Engineer: The target is PhnF, a phosphonate metabolism transcriptional regulator from Cyanophyceae: MHQEALPLYLQIASQLRRNIQESVFKVGDRLPTETELSERFGVNRHTLRRAIEVLRQEGIVGVERGRGTFVMADPIAVPIGKRVRFNESLKAQSLHPVWQVLRMVELNADARLSKRLEIDVGAAVILFERLSSIEDIPISISSSYFPSQHFPGLIKHCETYRSVSKMLQKEYNCDHIRRSTRISARLAQANDARLLKMPANGPILLSESINVDQTGVVIEYGVTRFRGERMELVLENEA

The starting minibinder is: GDPPEIEADFDGMDDPEDLEKLARIFPKDFLAHAADYDDDDDEKVFEEAMEIVRVVAKALRRRIRELES

How does it sit?

Analyst: These structures and binding outcomes are all computed, with nothing measured. Binder E5, E7 and D9 pair backbones with the target strand spanning R179 to I183. The binder's first helix lies across target P203, L205 and F226, and its second meets F86, R178 and I183.

Engineer: For the first trial, Y to L at binder position 37: good idea or bad?

Analyst: Neither; predicted binding holds steady. Y37, in the first helix, has no stable contact, and leucine only grazes target R130 and S163. We keep tyrosine.

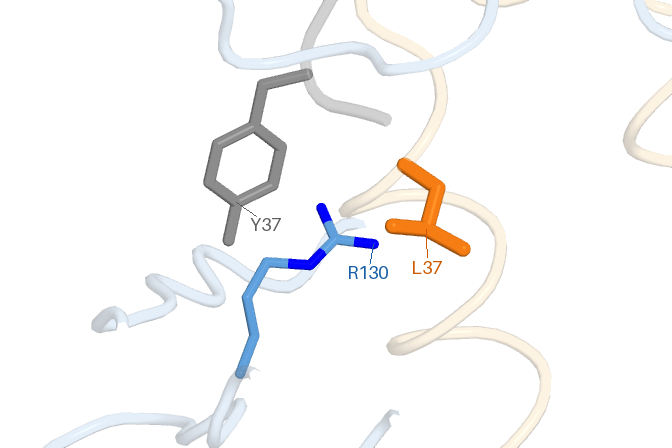
Y to L at position 37 near target R130, with the old side chain gray, the new orange and target residues blue. Dashes in these pictures mark polar contacts in a single prediction; a bond that most other predictions lack is treated as absent in the text.

Engineer: Would P to F at position 27, with R to K at 61, leave binding unaffected?

Analyst: No, predicted binding drops sharply, with no reliable placement. Neither original residue, one in each helix, steadily touches the target, so contacts don't explain it.

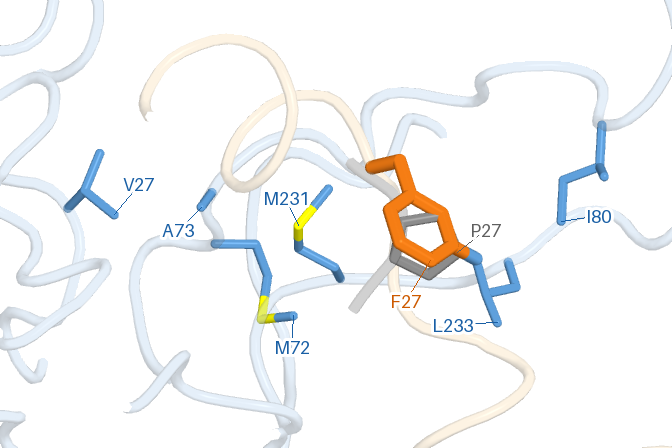
P to F at position 27, with target M72, A73 and I80.

Engineer: Would Y to L at 37, with D to L at 42, give me a better binder?

Analyst: No, a far worse one in prediction, and its position is uncertain. Binder loop residue D42 originally brushes target N87. Since L37 alone is tolerated, I suspect the lost loop charge or the combination.

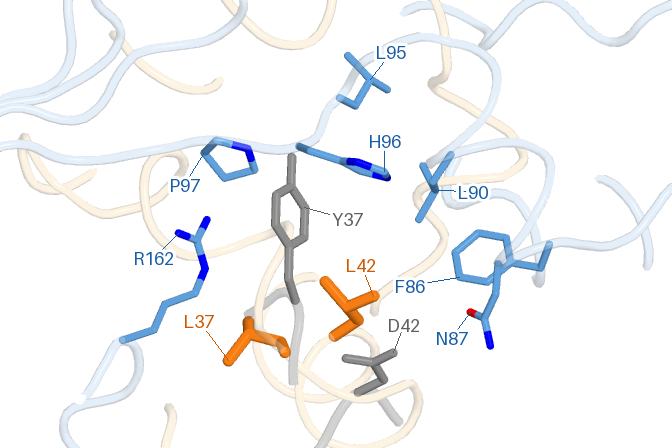
Y to L at 37 and D to L at 42, with target F86, N87 and P97.

Engineer: How does A to L at 49 alter recognition?

Analyst: Predicted recognition is unchanged. This second-helix alanine has no lasting contact, and leucine merely skims target R178, apparently burying too little to matter.

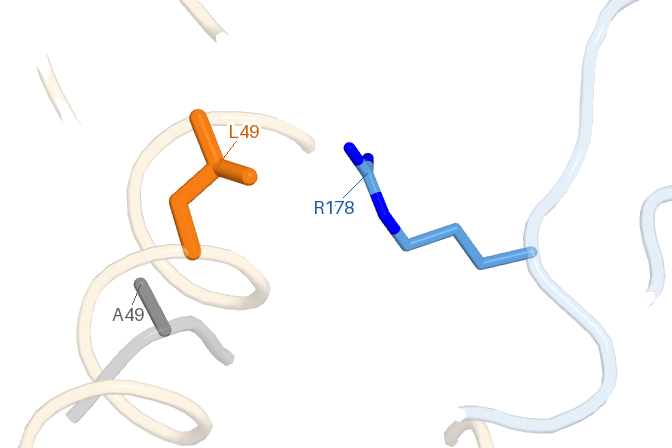
A to L at position 49, with target R178.

Engineer: F to L at 10, with H to Y at 33: good idea?

Analyst: Bad idea; modelled binding falls steeply, without a dependable pose. Binder F10 nestles against target I183, S184, A185 and L205, while H33 meets F226. Leucine may underfill its site or tyrosine crowd the other; this trial cannot separate them.

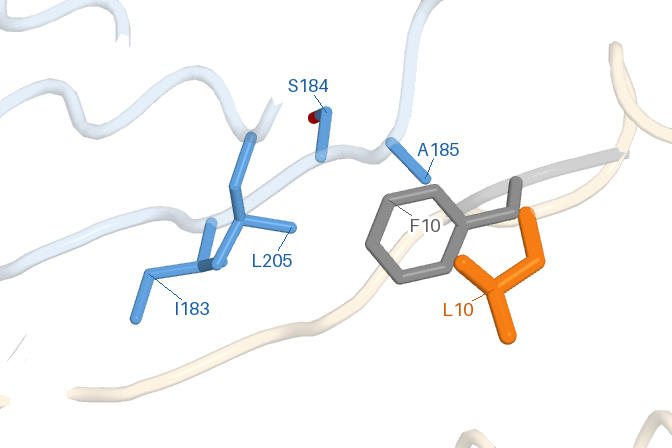
F to L at position 10, with target I183, S184, A185 and L205.

Engineer: Is it true that R to E at 61 leaves binding unaffected?

Analyst: No, binding is predicted to drop. Neither residue holds the target from this second-helix position. The binder moves and its D29 gains a salt bridge to target R230, which doesn't explain the decline.

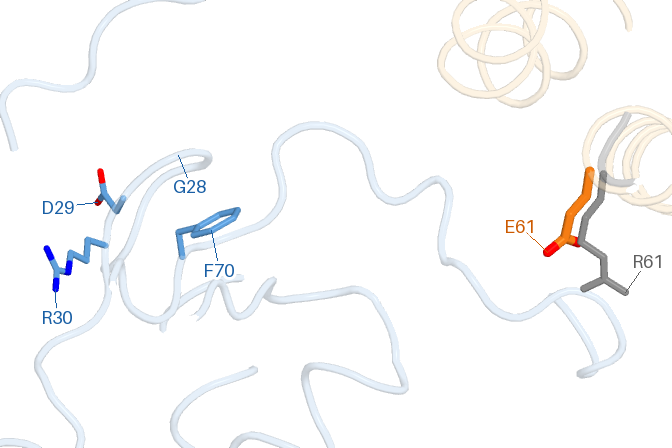
R to E at position 61, with target G28, D29, R30 and F70.

Engineer: Would ordering A to D at 57 get me a better binder?

Analyst: No, an equivalent one by prediction. This second-helix position stays out of steady contact, and gains and losses elsewhere seem to cancel.

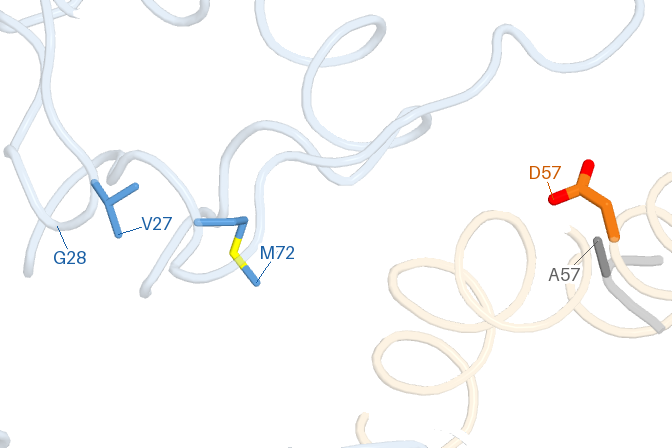
A to D at position 57, with target V27, G28 and M72.

Engineer: What do F to D at 30 and D to F at 36 do to recognition?

Analyst: Predicted recognition worsens. In the first helix, F36 reaches target I183 and F226, where aspartate only grazed R162 and S163. But binder positions 30 and 26 both lose F226. Putting a charge at that hydrophobic patch may outweigh the new ring's contribution.

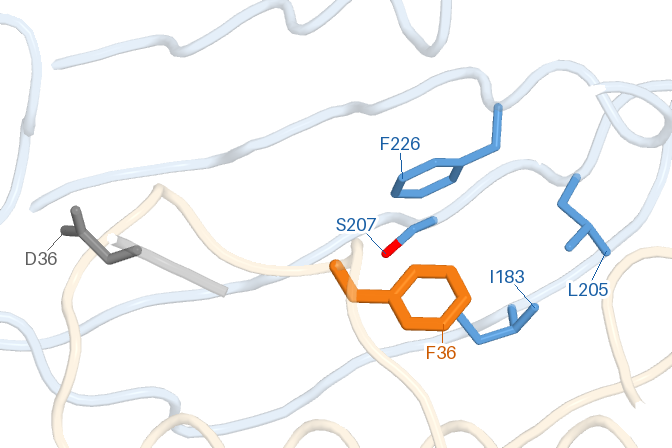
D to F at position 36, with target I183, L205 and F226.

Engineer: E to Q at 5, with D to E at 36: good or bad?

Analyst: Good; predicted affinity rises, making this the working design. Binder Q5 preserves the backbone pairing with target R179 and T181. The longer E36 rests against target P97 and hydrogen-bonds to S132. Extra reach could help, though neither mutation is tested alone.

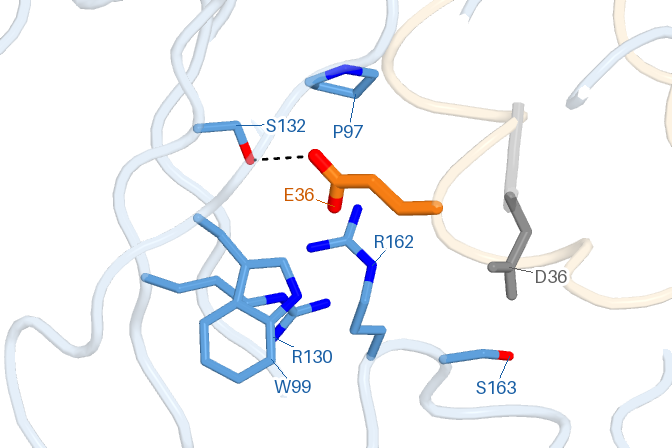
D to E at position 36, with target P97, W99 and S132.

Engineer: Would binding be unaffected by D to E at 18 plus D to L at 29?

Analyst: No, computed binding drops greatly. In the first helix, position 18 loses target P203. L29 keeps target I139 and adds F226 and L235, but forfeits the R227 salt bridge. Binder K21 also loses target E229 as the binder resettles. The new hydrophobic contacts apparently cannot compensate.

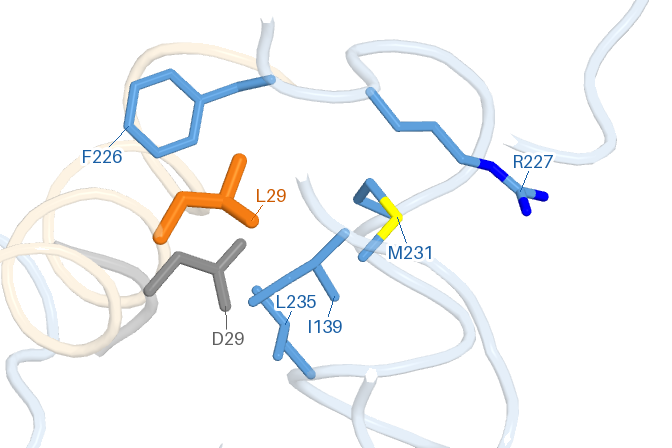
D to L at position 29, with target I139, F226, R227 and L235.

Engineer: Would D to Y at 38 give me a better binder?

Analyst: Yes, a better one in prediction, so it joins the working design. The loop aspartate only brushes target F86, N87 and S163. Tyrosine lies against H176 and R178, hydrogen-bonds to N211, and makes a backbone hydrogen bond to S163. A large ring with a polar tip seems suited to this partly polar site.

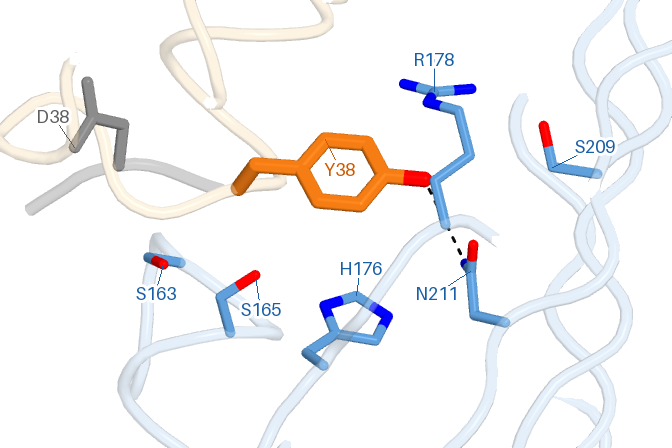
D to Y at position 38, with target S163, H176, R178 and N211.

Engineer: How do P to L at 4 and D to Y at 18 alter recognition?

Analyst: It worsens in the model. L4 adds target S180 to proline's R178 contact. Y18 keeps P203, adds L187 and G202, and hydrogen-bonds to N201's backbone. However, binder F10 loses target L205, while binder K28 leaves I76 and approaches the like-charged R230. Those changes may cancel more than is gained.

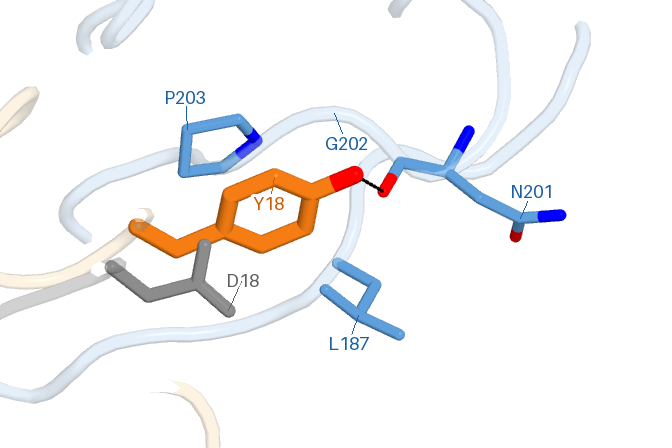
D to Y at position 18, with target L187, N201, G202 and P203.

Engineer: A to L at 23, with E back to D at 36: good idea or bad?

Analyst: Neither; expected binding holds steady, and the working design stays. L23 loses alanine's faint contact with target M72 and A73. D36 exchanges target W99 and S132 for salt bridges with R130 and R162, suggesting either acid can serve.

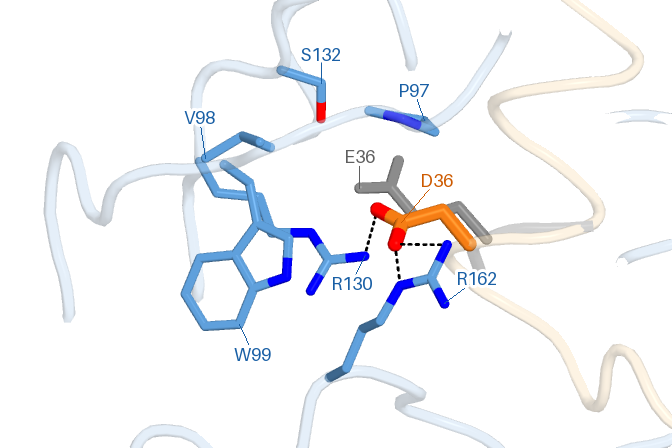
E to D at position 36, with target W99, R130, S132 and R162.

Engineer: Is binding unaffected by L to W at 22 with I to D at 64?

Analyst: No, predicted binding falls heavily, with no trustworthy pose. Binder L22 fits against target P203, I204 and L205, where tryptophan may be too bulky. I64 has no steady target contact, but aspartate could destabilize the second helix.

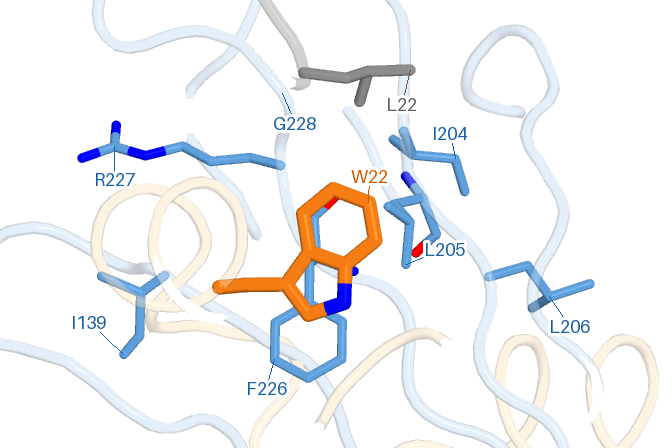
L to W at position 22, with target I204, L205 and F226.

Engineer: Would K to S at 21 and L to E at 31 make a better binder?

Analyst: No, the prediction is much worse, and the placement doubtful. Serine cannot reproduce binder K21's salt bridge to target E229, and glutamate puts charge where L31 touches target I76. Either could be costly.

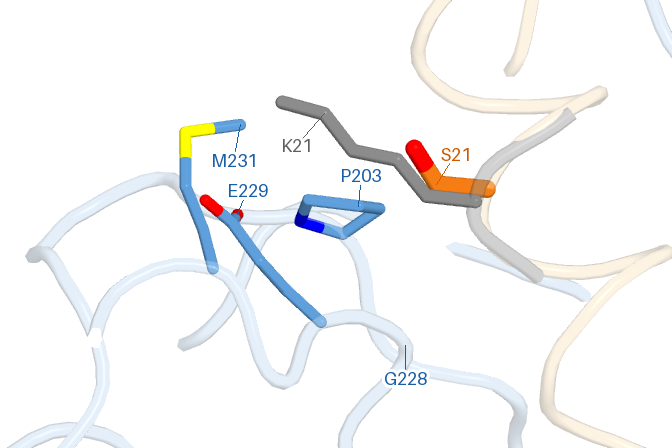
K to S at position 21, with target P203, G228 and E229.

Engineer: How do A to F at 35 and Y to H at 38 change recognition?

Analyst: Modelled recognition worsens. F35 touches target N87 instead of F86. H38 keeps the S163 bond and adds one to S165, but loses H176, R178 and N211. Histidine may be too short, though F35 could share responsibility.

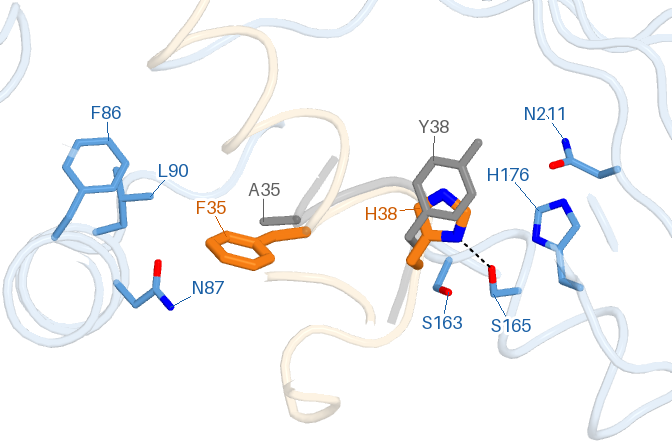
A to F at 35 and Y to H at 38, with target F86, N87, H176 and N211.

Engineer: Which design comes out best?

Analyst: The one carrying Q5, E36 and Y38, predicted to bind far better than the start, with a confidently modelled interface: GDPPQIEADFDGMDDPEDLEKLARIFPKDFLAHAAEYYDDDDEKVFEEAMEIVRVVAKALRRRIRELES

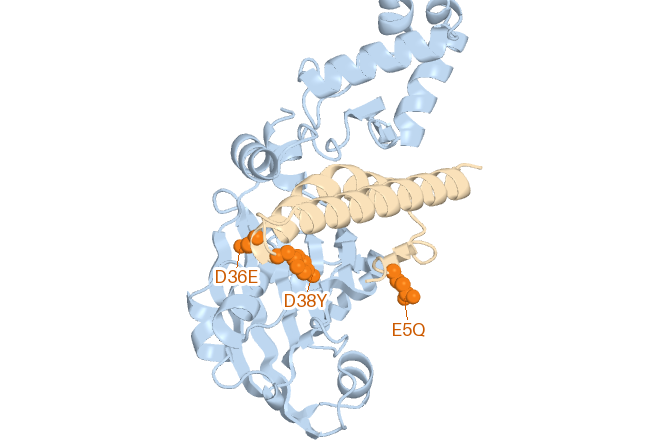
The final complex, target pale blue and binder pale orange, with changed side chains as orange spheres.

Engineer: What does this target want?

Analyst: The predictions favor backbone pairing through binder positions 5, 7 and 9, with hydrophobic F10, L22, F26 and F30 covering target I183, L205 and F226. They favor retaining binder K21 opposite target E229, an acid at 36 near target S132 and R162, and tyrosine at 38 reaching target H176 and N211, the only gain isolated to one mutation. Binder Y37, initially free, ends up hydrogen-bonded to target S144 and E220.

Paired mutations suggest avoiding charge at binder positions 30 and 31, resizing F10 or L22, or making D42 hydrophobic. Reversing the charge at 61 also lowers predicted binding, and added contacts can disappoint when established ones are lost.